The target was the core-binding (CB) domain of tyrosine recombinase EUBREC_2677 from Agathobacter rectalis.

Target sequence: NNLQTHISSYLEYCLAQKRLDEKTIKAYRIDLIQFYNEISISDPCKIASYDLEKYIEKMHLKYKPKSVRRKIASIKAFFHYLE

Starting antibody Fv, numbered sequentially along each chain: VH: EVKLVESEGGLVQPGSSMKFSCTASGFTSIFDEMAWVRQVPGKGLEWVANIDRIYGLADYLDSLKSRFIISRDNAKNILYLQMSSLKSEDTATYYCARLLMFENMLYWGQGTTLTVSS VL: DIVMTQSQKFMSTSVGDRVSVTCKASQNVLKNLAWYQQKPGQSPKALIYSASRRDSGVPDRFTGSGSGTDFTLTINNVQSEDLAYFCQQFDEGSITFGGGTKLEIK

The predicted pose of the binder on its target:
Amino acid sequence: NNLQTHISSYLEYCLAQKRLDEKTIKAYRIDLIQFYNEISISDPCKIASYDLEKYIEKMHLKYKPKSVRRKIASIKAFFHYLE
Amino acid sequence: EVKLVESEGGLVQPGSSMKFSCTASGFTSIFDEMAWVRQVPGKGLEWVANIDRIYGLADYLDSLKSRFIISRDNAKNILYLQMSSLKSEDTATYYCARLLMFENMLYWGQGTTLTVSS
Amino acid sequence: DIVMTQSQKFMSTSVGDRVSVTCKASQNVLKNLAWYQQKPGQSPKALIYSASRRDSGVPDRFTGSGSGTDFTLTINNVQSEDLAYFCQQFDEGSITFGGGTKLEIK
Repeated sequence: NNLQTHISSYLEYCLAQKRLDEKTIKAYRIDLIQFYNEISISDPCKIASYDLEKYIEKMHLKYKPKSVRRKIASIKAFFHYLE
Repeated sequence: EVKLVESEGGLVQPGSSMKFSCTASGFTSIFDEMAWVRQVPGKGLEWVANIDRIYGLADYLDSLKSRFIISRDNAKNILYLQMSSLKSEDTATYYCARLLMFENMLYWGQGTTLTVSS
Repeated sequence: DIVMTQSQKFMSTSVGDRVSVTCKASQNVLKNLAWYQQKPGQSPKALIYSASRRDSGVPDRFTGSGSGTDFTLTINNVQSEDLAYFCQQFDEGSITFGGGTKLEIK
């Protein structure tokens, strides 16, 4: 249950499905890699709502609301893939 | 192990064009990018361009965008930098680099020197 | 653009000393900061990524700390070949480097 491995698998899944354009997949890659780097939890099953709320708060300190909404979308898509 | 080998450098006159190549070998992730970074003598490091390995989407230092083109041959693992309208301020050591996207960190080649002088 | 500032261009030190090299970002870069070492006549070599994580094979005498805008590379037991150190950030299509800090070994 390595978060990095799951992110890699999700991004490869996105490439294989060809449902998202290349700029969207690149944006998701940037967002999910950033998420991986900033969260301390390696097992995605142990990431609670509180952890996500803390991450989003950190993103709002640095990025405009539109960018944060995009980052939320990529995280939601990733966790939906894991279910 | 990642290995990056740049093509031979050169001495050219202002206004000339030059193309560098870089052969990459070793372990690679499809998500890592390739980059060119230059080091001007007596000055710091300056990012030139990077290119993703999946779609070939490139980003450039704005001031170089009109004169420099990054490209690649994925089948041969070769990275290129085409430089045109060269100026004396382009004199530098140019490094081929692998951008490790999960680490946001560079692995560097040995470097190749371009000298633009009359 | 995010400007990376290494305010100390030169630092005098001796073999065996403990030295701290600083790097300041003009904007919050979270933990997206790397450190490189460059010896004379050589290309930069990766030391630290994600502010505090050592690259494979890097001795534990190198430690990184900080987040946001203020970062430190601490070098214990300085050796005669420790020469120049650069910080680097990467944020969504932008890579910028600090100006470097050169150690002057006595």

All structures and shifts in binding described here were computed, and none was measured.

## Round 1: VH Y55D/N104D

VH Y55 in CDR-H2 lay against target L15 and E22, while VH N104 in CDR-H3 grazed target N37. The pair underperformed in silico, and the starting Fv remained the working design. No reliable pose emerged, though an aspartate beside target E22 could plausibly have been repelled.

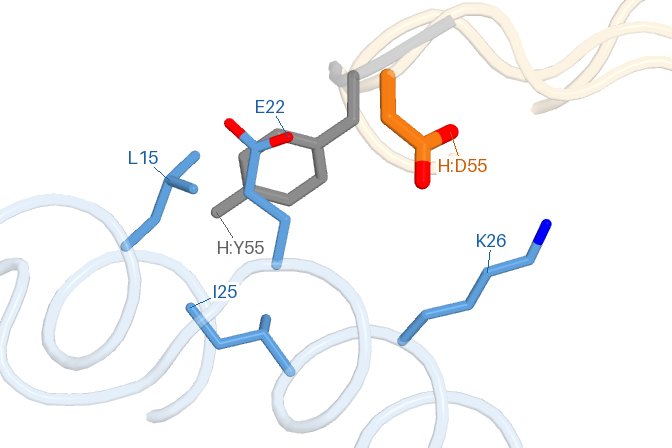
VH Y55D with target L15, E22, I25 and K26; in close-ups the old side chain is gray, the new one orange and the target's residues blue. In every panel, a dashed line is a polar contact in that particular model; some don't hold up in repeat predictions, and the text doesn't count them.

## Round 2: VH L57F and VL L30G

VH L57 in CDR-H2 brushed target E22 and K26, and VL L30 in CDR-L1 nestled among target E38, K58, M59 and K62. The changes were predicted to be severely damaging and were dropped. The complex could not be placed with confidence. Glycine would remove the leucine's nonpolar packing, although the phenylalanine may have contributed.

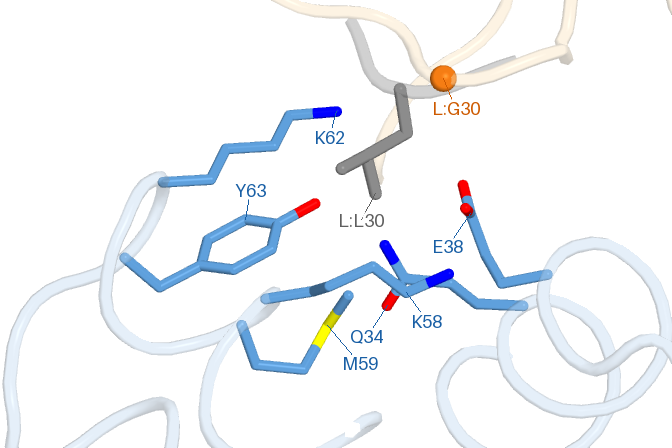
VL L30G with target Q34, E38, K58, M59, K62 and Y63.

## Round 3: VH F102G

VH F102 in CDR-H3 rested on target Q4, I7, I33 and Y36, and its backbone hydrogen-bonded to target N37. The modelled interaction got much weaker, so phenylalanine stayed. No dependable pose remained, suggesting that the ring anchored the loop on this largely hydrophobic patch.

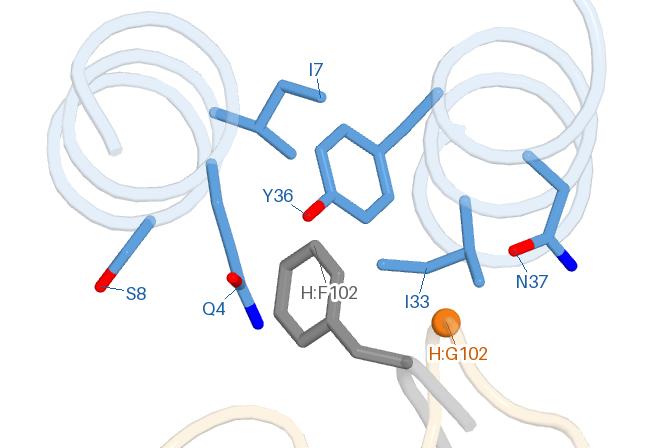
VH F102G with target Q4, I7, S8, I33, Y36 and N37.

## Round 4: VL V29H/S50R

VL V29 in CDR-L1 only skimmed target K62, as VL S50 in CDR-L2 did target N37. The substitutions were expected to hurt binding and were set aside. The pose was uncertain, and such faint original contacts did not explain the loss.

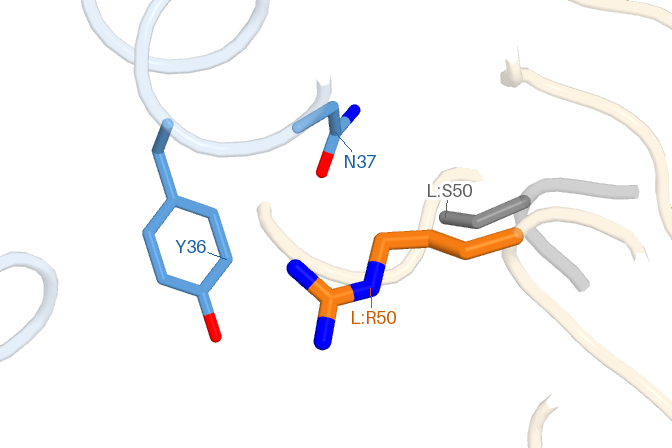
VL S50R with target Y36 and N37.

## Round 5: VH I30R/F102V

VH I30 in CDR-H1 lightly touched target E12 and L15, while VH F102 covered the patch around target I33 and Y36. The combination was predicted to impair binding and was not kept. Its contacts could not be established, but a short, branched valine probably covered less than the ring had.

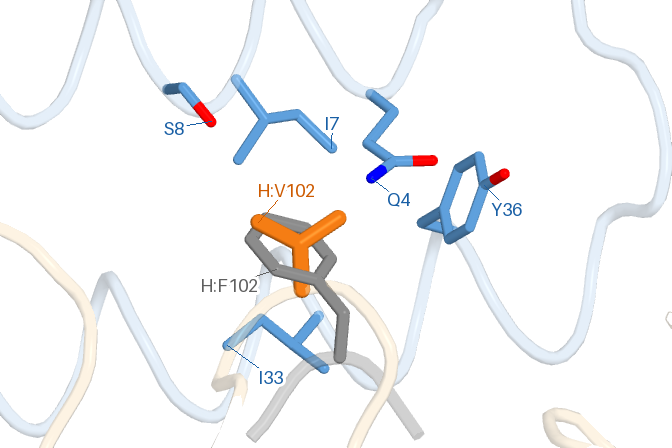
VH F102V with target Q4, I7, S8, I33 and Y36.

## Round 6: VH F102M

Methionine alone replaced the ring lying on target Q4, I7, I33 and Y36. This variant underperformed the working design in silico and was discarded. It had no well-defined pose; a flexible nonpolar chain was apparently a poor substitute for a rigid, flat ring.

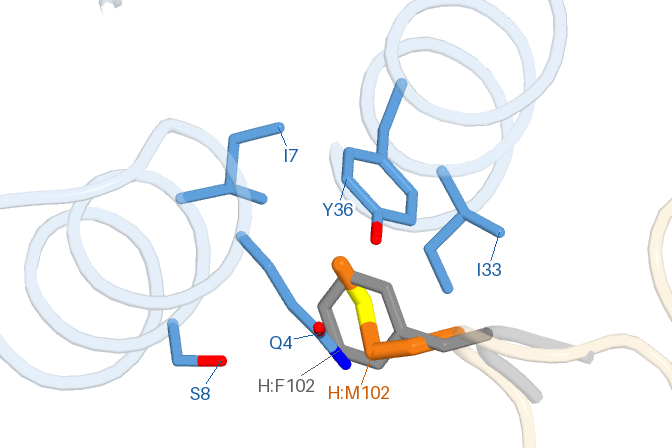
VH F102M with target Q4, I7, S8, I33 and Y36.

## Round 7: VH D52E and VL L30N

VH D52 in CDR-H2 formed a salt bridge with target K26, and VL L30 sat against target M59 and its neighbours. Predicted binding was greatly impaired, and both original residues stayed. No trustworthy pose resulted. Glutamate kept the charge but altered its reach, while asparagine made a nonpolar contact polar; either could have mattered.

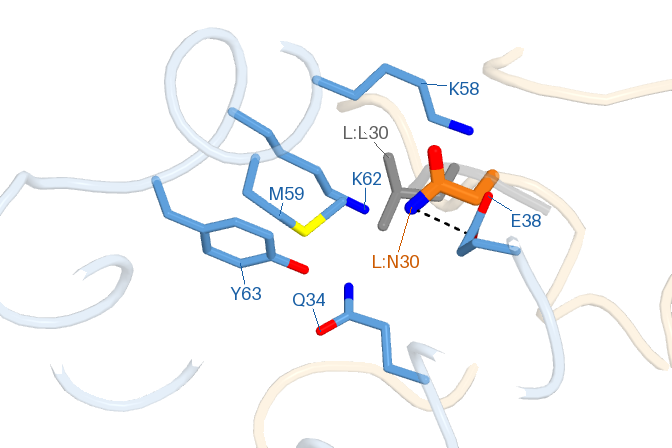
VL L30N with target Q34, E38, K58, M59, K62 and Y63.

## Round 8: VH F102E and VL S50T

VH F102 contacted target I7, I33 and nearby residues, whereas VL S50 hardly reached target N37. The modelled interaction got weaker, leaving the working design unchanged. The pose was unresolved, but putting a carboxylate against hydrophobic side chains seemed a likelier cost than adding a methyl group to serine.

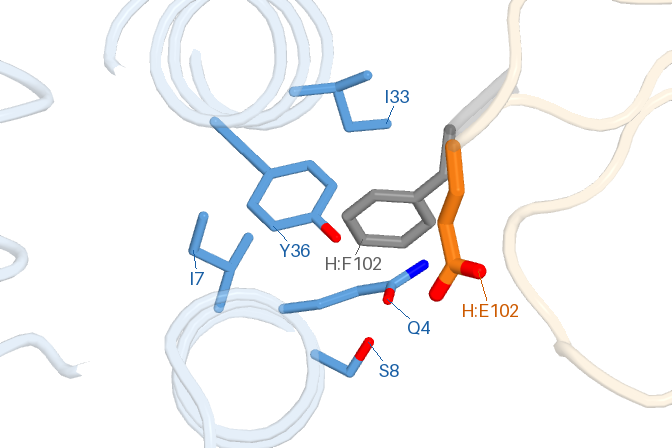
VH F102E with target Q4, I7, S8, I33 and Y36.

## Round 9: VH Y55L and VL L30H

VH Y55 leaned on target L15 and E22, and VL L30 on target E38, K58, M59 and K62. Together the changes were expected to hurt badly, and neither was retained. With no credible pose, the loss of the VH ring could not be separated from the added polarity in VL.

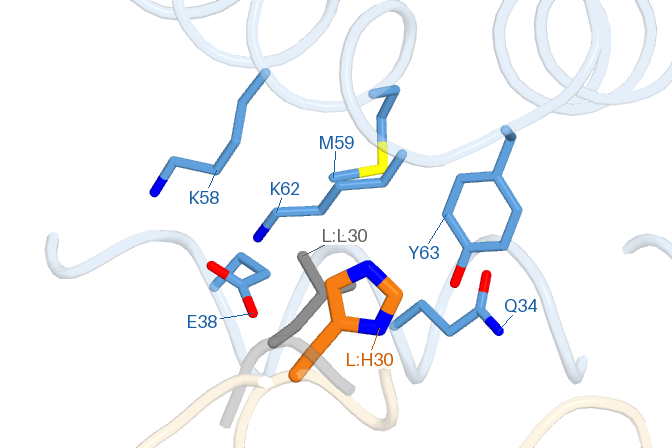
VL L30H with target Q34, E38, K58, M59, K62 and Y63.

## Round 10: VH L57E/M105K

VH L57 lay at the fringe of target E22 and K26, and VH M105 in CDR-H3 had no stable target contact. The pair was predicted to be tolerated, with about equal binding, and was not adopted. VH E57 formed a salt bridge with target K26, while VH K105 found no partner. VH D52 lost its own bridge to that lysine, and VL L30 lost touch with target K58, so gains and losses may have cancelled.

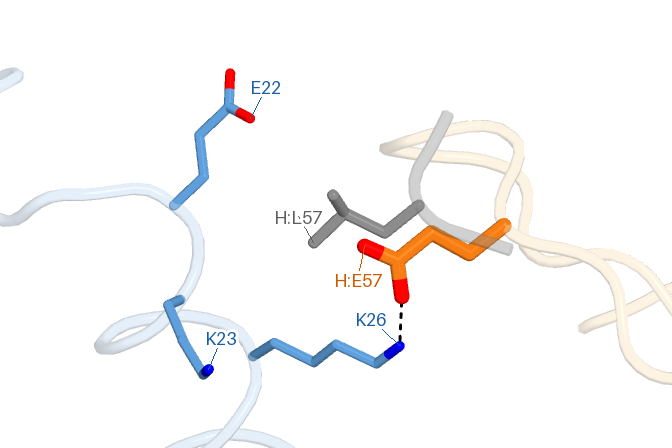
VH L57E with target E22, K23 and K26.

## Round 11: VH F102L

Leucine took the place of the phenylalanine that met target Q4, I7, I33 and Y36. The change was predicted to be highly damaging and was rejected. No convincing pose was found. As with methionine, hydrophobicity alone seemed insufficient without the ring's shape.

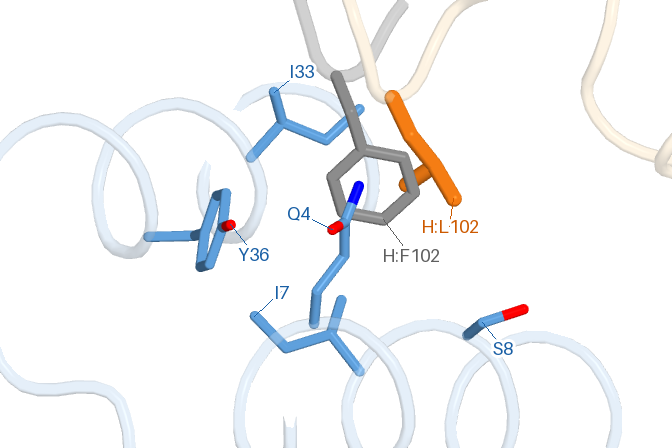
VH F102L with target Q4, I7, S8, I33 and Y36.

## Round 12: VH E103K

VH E103 in CDR-H3 made no lasting contact with the target. The charge reversal was predicted to improve binding and entered the working design. The lysine made no steady contact either. VH I30 settled against target E12 and VH L57 against target E22, while the VH D52 bridge to target K26 and the VH F102 backbone bond to target N37 disappeared. These shifts offered no clear explanation, and the effect may have been indirect.

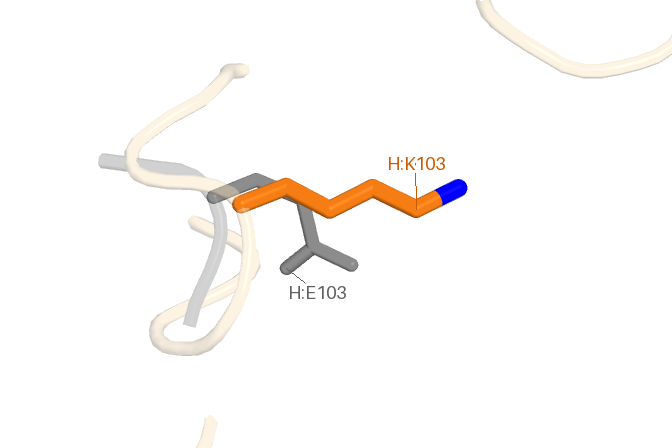
VH E103K, with no target residue close enough to be drawn.

## Round 13: VH Y55L and VL L30R

VH Y55 still lay on target L15 and E22, and VL L30 now contacted target Q34 as well as E38, K58, M59 and K62. The variant fell far short of the working design in silico and was abandoned. Its pose was indeterminate. Arginine near the target's lysines could have been unfavorable, but the accompanying VH change prevented a firm attribution.

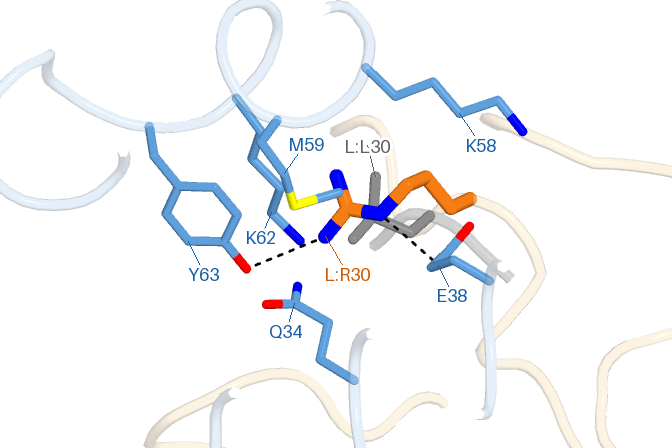
VL L30R with target Q34, E38, K58, M59, K62 and Y63.

## Round 14: VH F102M and VL S50N

VH F102 spanned target Q4, I7, I33 and Y36, with VL S50 just reaching target N37. The modelled interaction became far weaker, and the pair was dropped. VL N50 hydrogen-bonded to target N37, and the VH F31 backbone to target R29. However, VH M102 missed target I7, and VL E92 lost contact with target I30. The new polar bonds apparently could not repay the poorer packing.

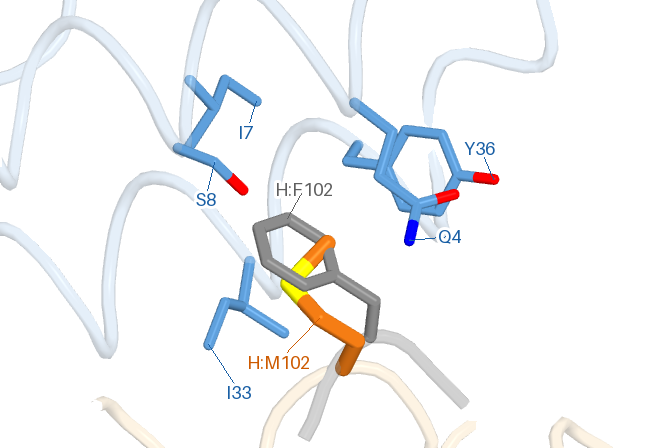
VH F102M with target Q4, I7, S8, I33 and Y36.

## Round 15: VH L57R and VL K31N

VH L57 rested on target E22 and K26. VL K31 in CDR-L1 lay against target E38 and hydrogen-bonded to it through the backbone. The pair was predicted to be advantageous, and both changes were carried forward.

VH R57 formed a salt bridge with target E22, and VL N31 added a further hydrogen bond to target E38. VH M101 gained contact with target R29, and VL R53 bonded to target S40, although VL D91 lost its bond to target Y63 and VH D52 came near the like-charged target E22. Better pairing with the target's glutamates may have helped, but neither change was tested alone.

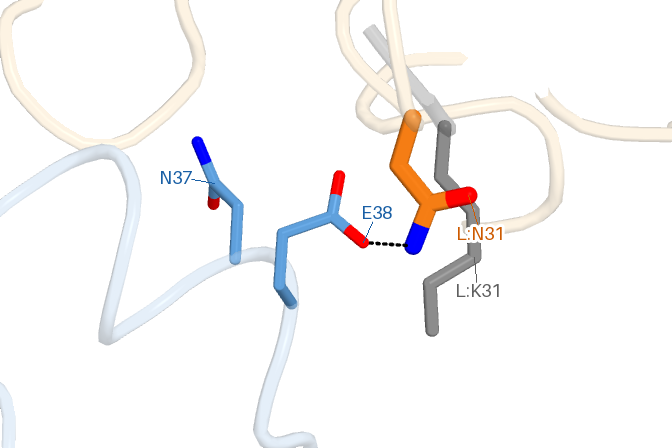
VL K31N with target N37 and E38.

## Round 16: VH F31K and VL N31A

VH F31 in CDR-H1 covered target L11, E12 and R29, with a backbone bond to the arginine, and VL N31 hydrogen-bonded to target E38. The changes were expected to hurt and were not retained. VH K31 touched only target S8, VL A31 kept only its backbone bond to target E38, and VL R53 released target S40. Thinner contact on both chains probably explained the decline.

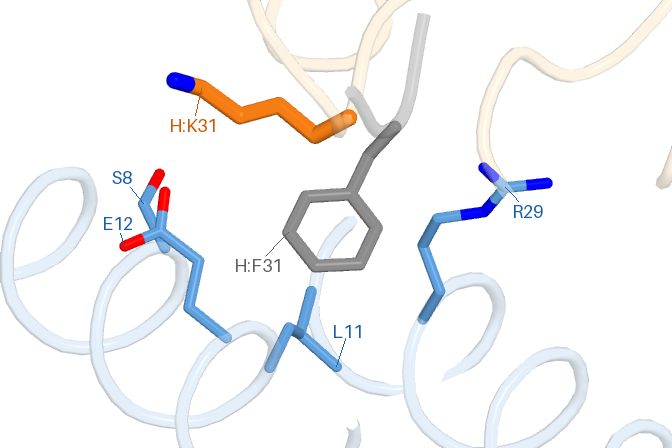
VH F31K with target S8, L11, E12 and R29.

## Round 17: VH I30R/Y55H

VH I30 only grazed target E12 and L15, and VH Y55 lay against target E22. This variant outperformed the working design in silico and replaced it. VH R30 formed a salt bridge with target E12 and VH H55 preserved the contact with target E22, though VL N31 lost its extra bond to target E38. The new charge pair was a plausible source of the gain, which would suggest that valine caused the loss in round 5, but neither round isolated the arginine.

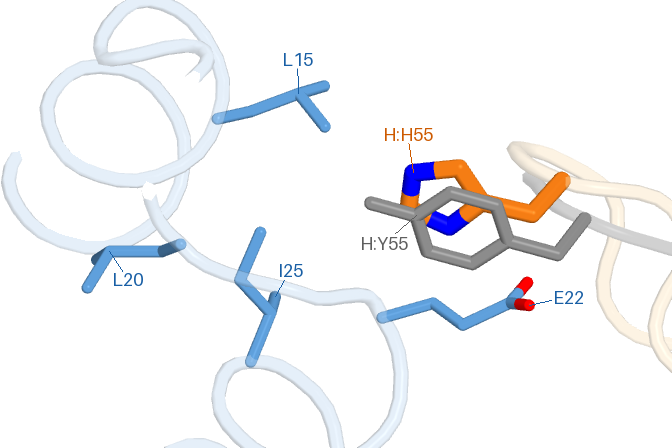
VH Y55H with target L15, L20, E22 and I25.

## Round 18: VH I54Y and VL N31E

VH I54 in CDR-H2 sat on target L15, while VL N31 hydrogen-bonded to the target N37 backbone and, through its own backbone, to target E38. The changes were predicted to impair binding sharply and were discarded. VH Y54 still met target L15. VL E31 gained a salt bridge with target K58 but lost the N37 bond and faced the like-charged E38. VH M101 also left target L11, VL L30 left target Q34, and VL S50 lost a bond to target N37. Repulsion may have loosened the interface, though the bulkier tyrosine could have contributed.

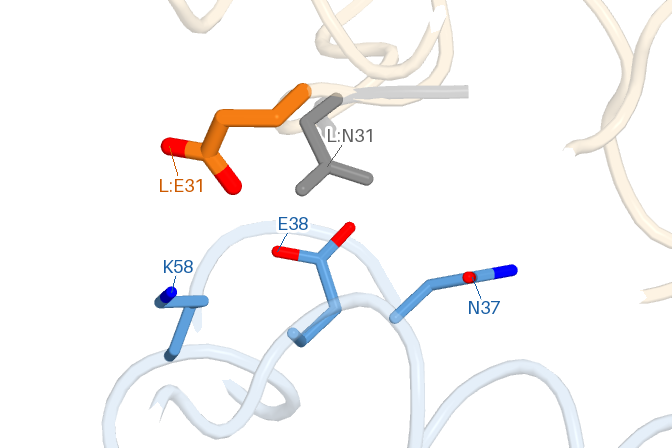
VL N31E with target N37, E38 and K58.

## What the predictions favor

The best design came from round 17 and carried VH I30R/Y55H/L57R/E103K and VL K31N. It had a confidently modelled interface and far outperformed the starting Fv in silico.

Final sequence: VH: EVKLVESEGGLVQPGSSMKFSCTASGFTSRFDEMAWVRQVPGKGLEWVANIDRIHGRADYLDSLKSRFIISRDNAKNILYLQMSSLKSEDTATYYCARLLMFKNMLYWGQGTTLTVSS VL: DIVMTQSQKFMSTSVGDRVSVTCKASQNVLNNLAWYQQKPGQSPKALIYSASRRDSGVPDRFTGSGSGTDFTLTINNVQSEDLAYFCQQFDEGSITFGGGTKLEIK

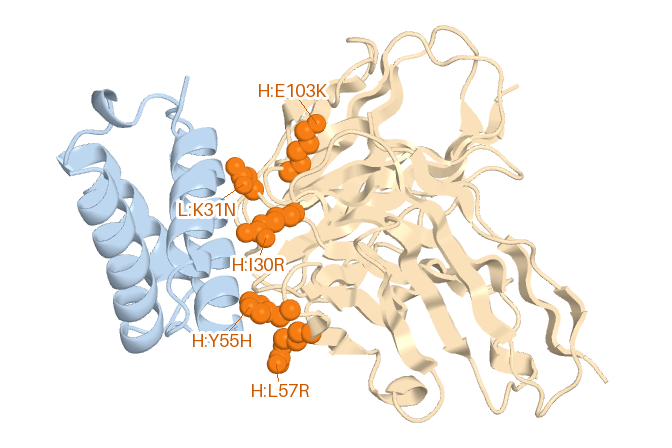
The whole final complex, with the target pale blue, the binder pale orange and side chains that differ from the start as orange spheres.

The predictions most clearly favored phenylalanine at VH 102, over target Q4, I7, I33 and Y36. They also supported keeping VL L30 against target M59 and K62, and VH F31 against target L11 and R29, although these were only changed in pairs. VH I54 and M101 supplied further nonpolar packing.

Around these contacts, the favored design matched the target's charges: VH R30 with target E12, VH E33 with target K26 and R29, VH D59 with target K26, VL D91 with target K62, and VL E92 with target K71. A neutral amide at VL 31 suited target N37 and E38, and a ring at VH 55 suited target E22. VH K103 was favored without a direct contact. VH R57 was less certain, since it ended near the like-charged target K23 without its earlier salt bridge.

The models argued against non-aromatic residues at VH 102 and, on the evidence of paired changes, against glycine or polar residues at VL 30 and acids at VH 55 or VL 31, beside the target's glutamates.